Tuning a nanobody against a DNA-binding domain protein from Actinomycetes

The target is a methylated-DNA-[protein]-cysteine S-methyltransferase DNA binding domain-containing protein from Actinomycetes.

Target sequence: MADALPPLVEAVLDVVEAIPPGRVMSYGQIGELVGVGPRRVGNVMSTYGALMPWWRVVRADGRLATGHEQRALQHLQSERTALVSGGFRVDMALARHIPA

Starting nanobody, numbered sequentially rather than by an antibody scheme: QVQLVESGGGSVQAGGSLRLSCAASGRTDGINLVAWFRQAPGKERENVAVIFLDSGKAYYAESVKGRFTISRDNAKNTVYLQMNSLKPEDTAVYYCAAIDVAKNLEYGLGGAAYWGQGTQVTVSS

A model of the two together, with the target as the first chain:
Amino acid sequence: MADALPPLVEAVLDVVEAIPPGRVMSYGQIGELVGVGPRRVGNVMSTYGALMPWWRVVRADGRLATGHEQRALQHLQSERTALVSGGFRVDMALARHIPA
Amino acid sequence: QVQLVESGGGSVQAGGSLRLSCAASGRTDGINLVAWFRQAPGKERENVAVIFLDSGKAYYAESVKGRFTISRDNAKNTVYLQMNSLKPEDTAVYYCAAIDVAKNLEYGLGGAAYWGQGTQVTVSS
Repeated sequence: MADALPPLVEAVLDVVEAIPPGRVMSYGQIGELVGVGPRRVGNVMSTYGALMPWWRVVRADGRLATGHEQRALQHLQSERTALVSGGFRVDMALARHIPA
Repeated sequence: QVQLVESGGGSVQAGGSLRLSCAASGRTDGINLVAWFRQAPGKERENVAVIFLDSGKAYYAESVKGRFTISRDNAKNTVYLQMNSLKPEDTAVYYCAAIDVAKNLEYGLGGAAYWGQGTQVTVSS
């Protein structure tokens, strides 16, 4: 597991790349798919996520990527992602992506 | 401990091609990812492409998908960026960065990335 750090990063990036516009996944969802906790997914995203649709990765309660909320909101609005008004928050009931 | 030298930059007409090289020397053990970045005047540096050296898996910014290809030759400790269908918007200084993924995840950015000096790419219309 620990000796597979580059494959772990690749796995996280592959999951994120496949999230469709208008949909999101939580750090925890991604972590369950790749076998790590949500904090490790967050570290991978903050470090390597720039080429990916990083705005589509949100907290479990729908809150947007910390420190990037305004930029993430612009992307999500352009993709017509379901949002909860007033709070920089995705409506997870409507927008959560469940990979096949 | 790792020295990176970019080469292959220059001037080209729109629609043309260039191939950049990033040659690594020194202690390259532990380096498992190479990235290309670019920075145009007055703009922030942006990630263009990354390649994982062991798997050869590559990822691209949306703005260059289908036009740029990153590749590696591990025997020569060299990574390439083939840039086709160049546009004036691609004009920038291009930098390569070599990254130790394990240290980068443990210590964060900066502490585990080595940068080249950059090579200028100019695309005229």

All structures and outcomes here are computed, so better and worse reflect predicted interface scores rather than measured affinities.

The first round tries F52W in the nanobody's CDR2, where the phenylalanine rests against the target's P6, V9 and E10. The swap is predicted to diminish binding. Tryptophan reaches the same residues, but the binder's Y59 loses its hydrogen bond to the backbone of target E10, and its K65 loses a salt bridge to target E17. The larger ring may nudge the binder out of register.

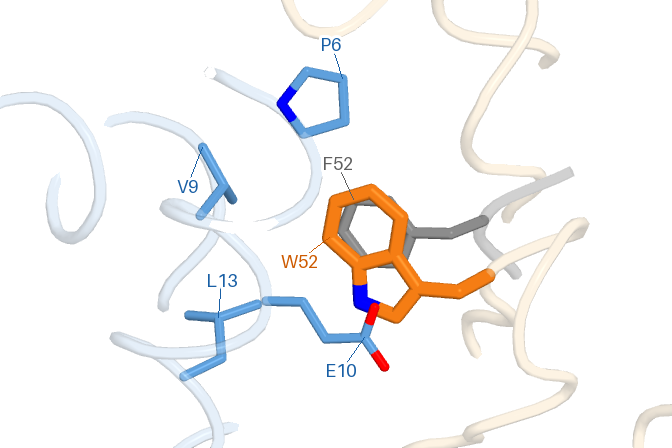
F52W beside target P6, V9, E10 and L13, with the old side chain gray, the new one orange and target residues blue. Throughout, dashed lines are the polar contacts of just the one model drawn; the text counts only contacts that most of the models share.

Round two applies F52R/N104G/L105G to the starting design. Alongside F52, it changes two CDR3 residues: N104, which hydrogen-bonds to target Y48, and L105, which lies against target N43, V44 and Y48. The result is a large predicted loss, with no reliable binding pose. Glycines leave no side chains to cover Y48, and arginine brings charge to a partly nonpolar patch, so either could contribute.

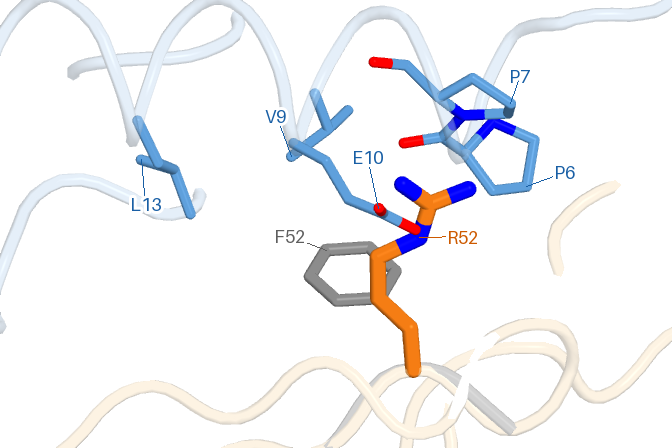
F52R, overlaid on the earlier design's pose, near target P6, V9, E10 and L13.

Next comes F52W/V101L/L105P, revisiting two positions and adding CDR3's V101, which touches target L5 and Y48. It ranks far worse than the start, and the model cannot place it confidently. Tryptophan was already unfavorable alone, and proline may distort the loop, though the swaps' effects can't be separated.

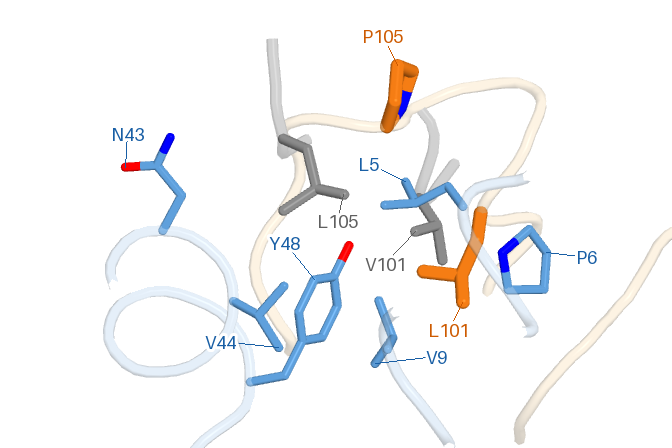
V101L and L105P with target L5, P6, V9, N43, V44 and Y48.

Round four is N32Q/S55K/L105E. In CDR1, N32 sits against target P6; in CDR2, S55 hydrogen-bonds to target E10; and L105 covers the target's V44 region. This combination is inferior by the score. The binder shifts, Q32 only grazes target P7, K55 finds no stable partner, and E105 makes a backbone hydrogen bond to target R40. The shift also brings the binder's D54 near target E10, where like charges probably repel.

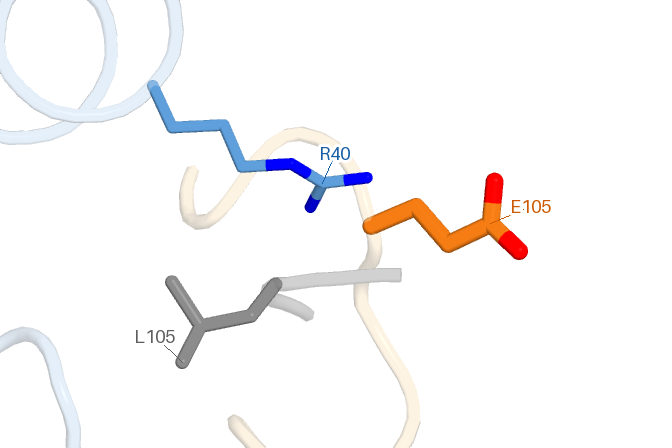
L105E near target R40, with the old binder overlaid on the new pose.

Round five makes one swap, V50I, at a CDR2 residue touching target L51. It is predicted to improve binding, and this variant becomes the current lead. Isoleucine keeps the same partner, so the contacts don't explain the gain, though its extra carbon plausibly fills the space beside the leucine more snugly.

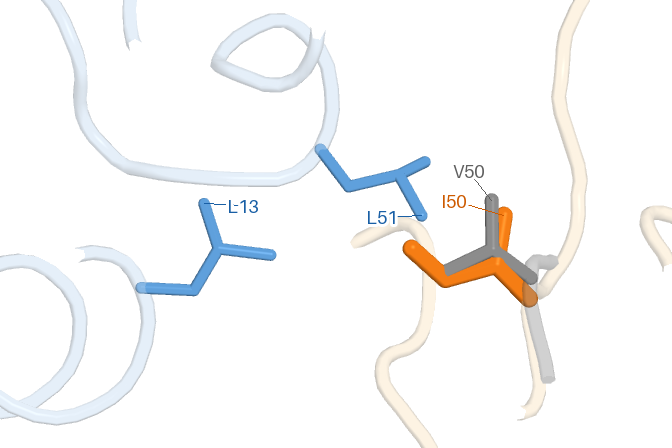
V50I next to target L13 and L51.

Round six tests Y59A. This CDR2 tyrosine lies across the target's L13, D14 and M52, and hydrogen-bonds to D14 and the backbone of E10. The swap is predicted to impair binding severely. Alanine reaches only target L51, and the binder's F52 and K65 lose their respective contacts with target P6 and E17. The tyrosine appears to be an anchor, supplying both a broad surface and polar bonds.

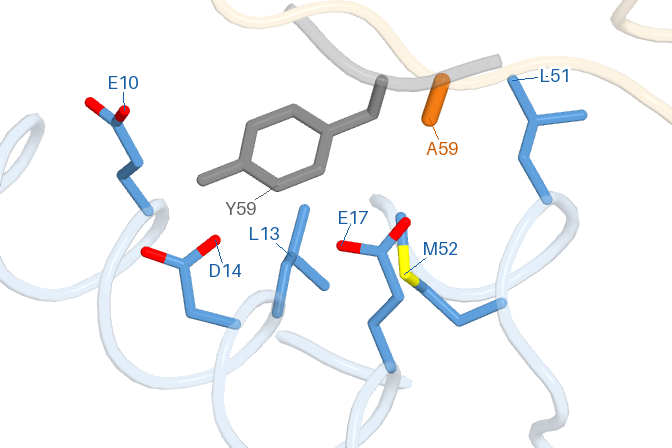
Y59A among target E10, L13, D14, E17, L51 and M52.

Round seven tries F52M, replacing the ring that covers target P6, V9 and E10. It ranks better, so the current lead now carries V50I/F52M. Methionine keeps P6 and E10, while the binder's V101 trades target P6 for V9, I50 reaches target Y48, and N104 adds a hydrogen bond to target T47. A flexible nonpolar chain may let the neighboring loops settle differently.

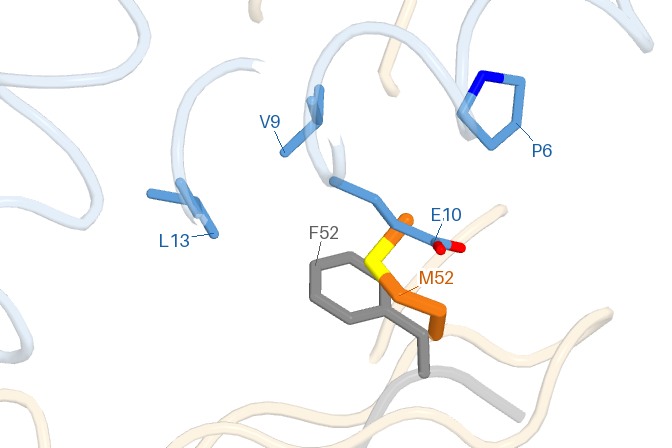
F52M against target P6, V9, E10 and L13.

In round eight, L109F changes a CDR3 leucine resting on target T47. The outcome is a steep predicted loss. Phenylalanine hardly reaches T47, the binder's N104 loses its hold on that threonine too, and V101 comes off target V9. The rigid ring probably fits poorly in the leucine's space and disturbs the loop.

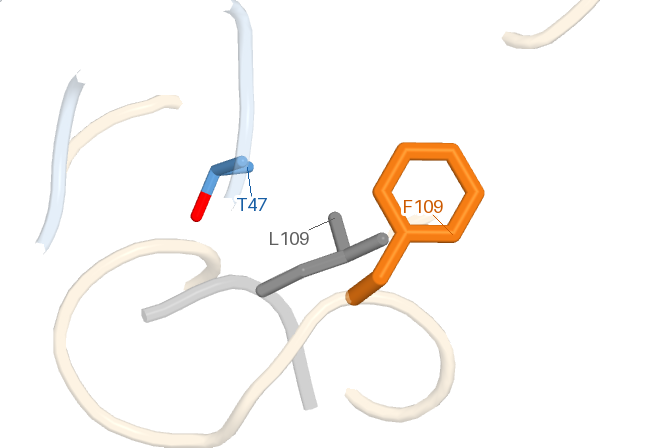
L109F beside target T47.

Round nine rewrites a stretch of CDR3 with L105E/E106P/Y107R. In the current lead, L105 touches target L5, V9 and R40, E106 forms a salt bridge with R40, both make backbone hydrogen bonds to target N43, and Y107 brushes N43. The variant is far inferior by the score. E105 has no lasting contact, while P106 and R107 just skim N43. Losing the nonpolar packing and the salt bridge together is a likely cause, and proline also lacks a backbone NH to donate.

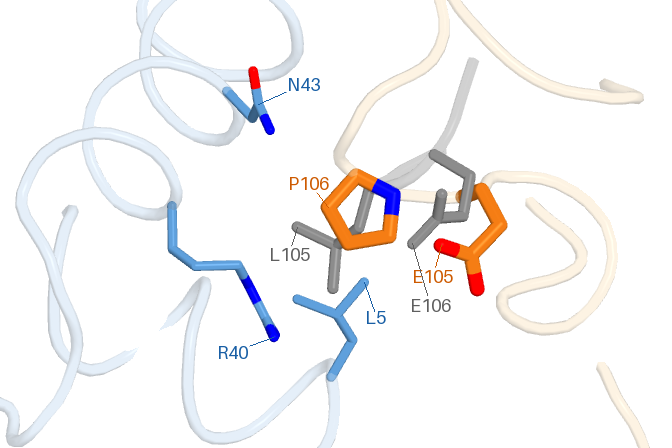
L105E and E106P near target L5, R40 and N43, with the old binder overlaid on the new pose.

Round ten combines N32M/Y59F/L105I. N32 touches target P6, Y59 covers target L13 and M52 while bonding to D14, and L105 meets target L5, V9, R40 and N43. The set is predicted to diminish binding sharply and yields no dependable pose. Phenylalanine lacks tyrosine's hydrogen-bonding hydroxyl, but a later variant carrying it still docks, so the other swaps may share the blame.

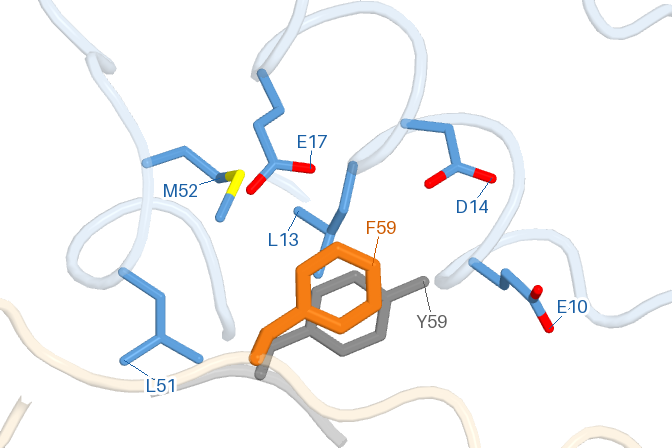
Y59F with target E10, L13, D14, E17, L51 and M52.

Round eleven is Y59H/N104W/G108Q. Besides the tyrosine at target L13, D14 and M52, it replaces N104, hydrogen-bonded to target T47 and Y48, and CDR3's G108, which lightly touches target N43 and T47. It ranks much worse, with the binder's placement uncertain. Histidine may fall short of tyrosine's reach, while the two larger side chains could crowd CDR3.

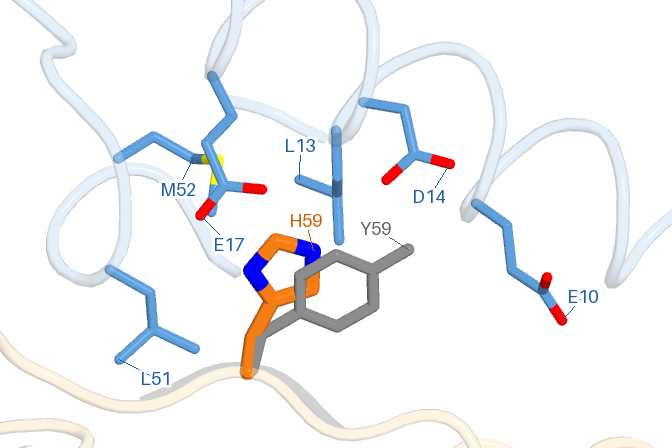
Y59H, overlaid on the earlier design's pose, near target E10, L13, D14, E17, L51 and M52.

Round twelve brings L33T/I50D/G108L. CDR1's L33 contacts target Y48, I50 contacts target Y48 and L51, and G108 sits at the edge of target N43 and T47. This is a large predicted loss, again without a trustworthy pose. Burying aspartate against a leucine would be costly, making I50D a reasonable suspect, though it isn't tested alone.

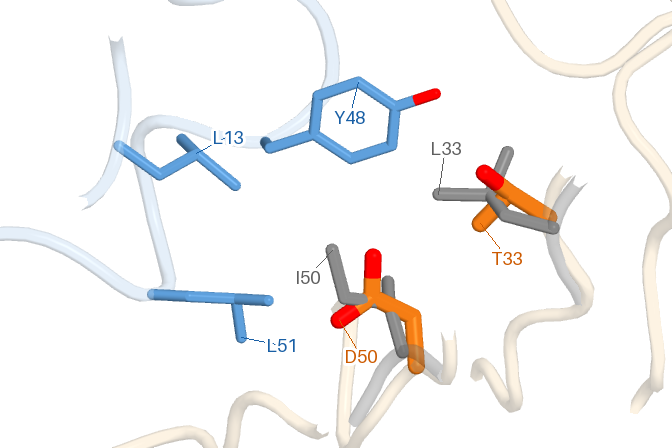
I50D and L33T, overlaid on the earlier design's pose, near target L13, Y48 and L51.

Round thirteen tries N32D/M52F/N104S. The binder's N32 touches target P6, its M52 touches target P6 and E10, and its N104 bonds to target T47 and Y48. Together the swaps are predicted to boost binding, and the current lead becomes the starting design plus N32D/V50I/N104S. D32 stays on P6, the restored F52 regains V9, and S104 keeps the hydrogen bond to Y48. No swap can claim the credit alone. Since methionine beat phenylalanine earlier, either the preference at 52 depends on its surroundings or the other swaps outweigh the reversal.

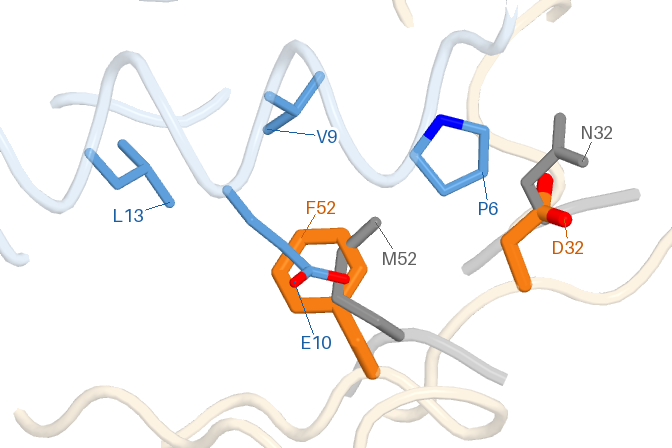
M52F and N32D beside target P6, V9, E10 and L13.

Round fourteen applies F52R/L105F/L109F. F52 covers target P6, V9 and E10, L105 covers target N43, V44 and Y48, and L109 lies on target T47 and Y48. The variant ranks far worse, and no convincing pose emerges. L109F was strongly unfavorable by itself in an earlier lead and may be enough to explain this.

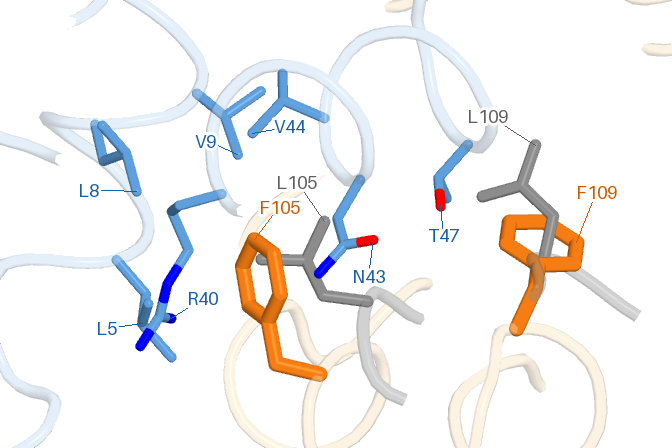
L105F and L109F among target L5, L8, V9, R40, N43, V44 and T47.

In round fifteen, L33S/F52L/S104N changes two binder residues touching target Y48, L33 and S104, along with the ring over target P6, V9 and E10. It is predicted to impair binding substantially. The pose moves, with S33 bonding to Y48, N104 to T47, and L52 keeping only E10. The binder's D32 leaves P6, and Y59 loses its bond to the E10 backbone. The new hydrogen bonds apparently don't repay the looser grip around P6 and E10.

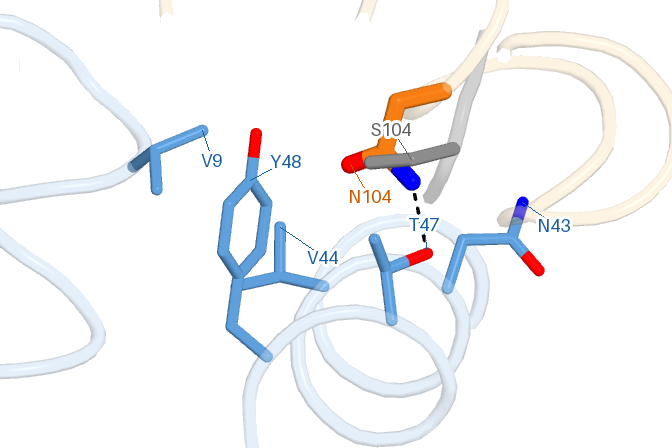
S104N near target V9, N43, V44, T47 and Y48, with the old binder overlaid on the new pose.

Round sixteen is S55A/Y59G/L105F. S55 and Y59 both hydrogen-bond to target E10, Y59 also engages target L13, D14 and M52, and L105 lies along target N43, V44 and Y48. The result is much inferior by the score. F105 spreads onto target V9 and T47, but A55 and G59 are left with only glancing contacts. As with Y59A, losing the tyrosine probably costs more than extra packing elsewhere can recover.

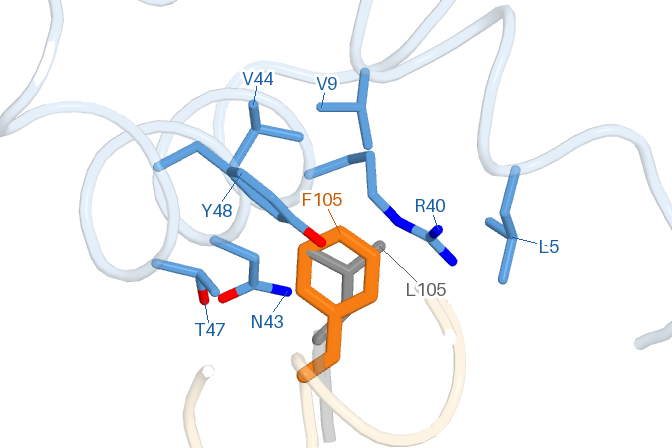
L105F with target L5, V9, R40, N43, V44, T47 and Y48.

Round seventeen tests Y59F/V101I/S104V. Y59 bonds to target E10 and D14, V101 touches target L5 and P6, and S104 bonds to target Y48. It is a predicted loss. F59 still packs broadly and I101 adds V9 and a backbone hydrogen bond to Y48, but neither F59 nor V104 keeps its predecessor's hydrogen bonds, and the binder's L105 loses its bond to target N43. Added nonpolar contact seems an incomplete substitute for those links.

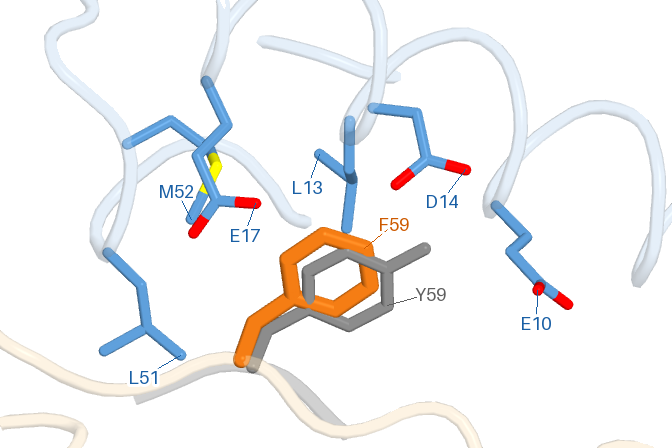
Y59F against target E10, L13, D14, E17, L51 and M52.

Round eighteen combines F52L/V101Y/S104G. F52 and V101 share target P6, with F52 also on V9 and E10 and V101 on L5, while S104 bonds to target Y48. The variant ranks far worse. Y101 reaches L5, V9 and Y48, but L52 again holds only E10 and G104 scarcely meets the target. The binder's Y59 and K65 also lose their respective bonds to target E10 and E17. Both F52L variants give up P6 and V9 at this position, hinting that leucine lacks the reach.

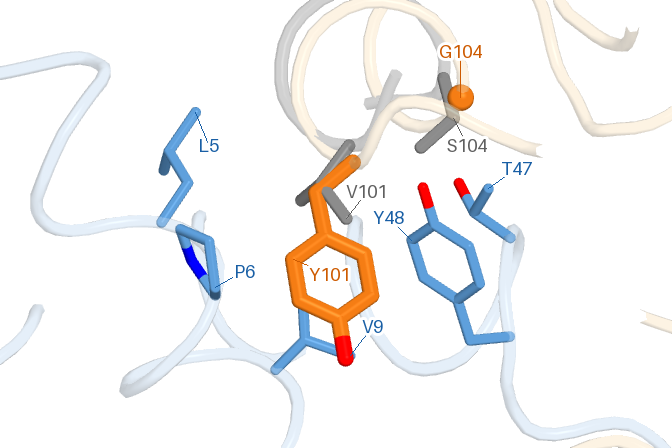
V101Y and S104G near target L5, P6, V9, T47 and Y48.

Round nineteen tries D32I, at the CDR1 aspartate touching target P6. It is predicted to diminish binding greatly. Isoleucine still touches P6, yet the binder's V101 loses target L5 and S104 loses target Y48. The effect looks indirect: a small polar residue here may help hold CDR3 in position.

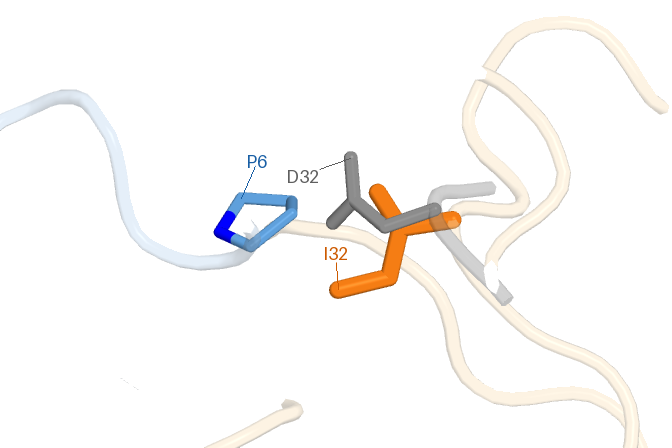
D32I beside target P6.

The best design overall is the one from round thirteen, carrying N32D/V50I/N104S. It ranks far better than the start, and its predicted interface is confident.

Final sequence: QVQLVESGGGSVQAGGSLRLSCAASGRTDGIDLVAWFRQAPGKERENVAIIFLDSGKAYYAESVKGRFTISRDNAKNTVYLQMNSLKPEDTAVYYCAAIDVAKSLEYGLGGAAYWGQGTQVTVSS

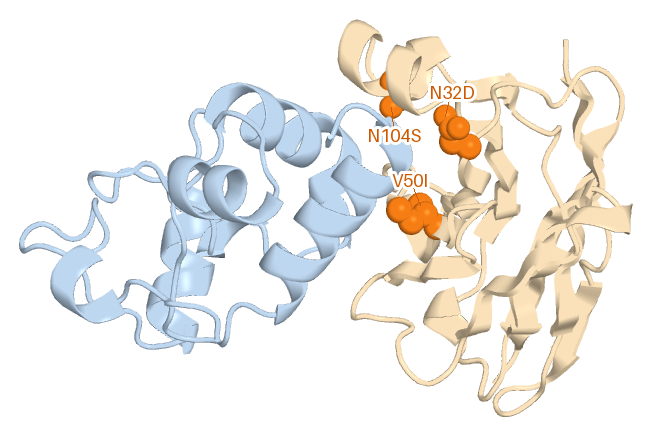
The whole final complex, with the target pale blue, the binder pale orange and side chains that differ from the start as orange spheres.

The predictions favor a binder that grips two mostly helical patches of this target. On the patch from L5 to E17, they favor tyrosine at binder position 59, covering target L13 and M52 while hydrogen-bonding to E10 and D14. Phenylalanine or methionine suits position 52, over target P6 and E10, and a small polar residue such as aspartate suits position 32. The binder's S55, K57 and K65 meet the acidic target residues E10, D14 and E17, although none was tested alone.

On the patch from N43 to L51, the predictions favor isoleucine at binder position 50 against target L51, and a small hydrogen-bonding residue, serine or asparagine, at 104 against target Y48. Every lead keeps leucines at 33, 105 and 109, plus V101 facing target L5, with the clearest single-swap evidence at 109.

The modelled results argue against stripping the ring from position 59, tryptophan at 52, phenylalanine at 109 and isoleucine at 32. More tentatively, since the evidence comes from combined swaps, they discourage charges at 50, 52 and 105, glycine or proline at CDR3's contact positions, and trading hydrogen bonds for extra bulk.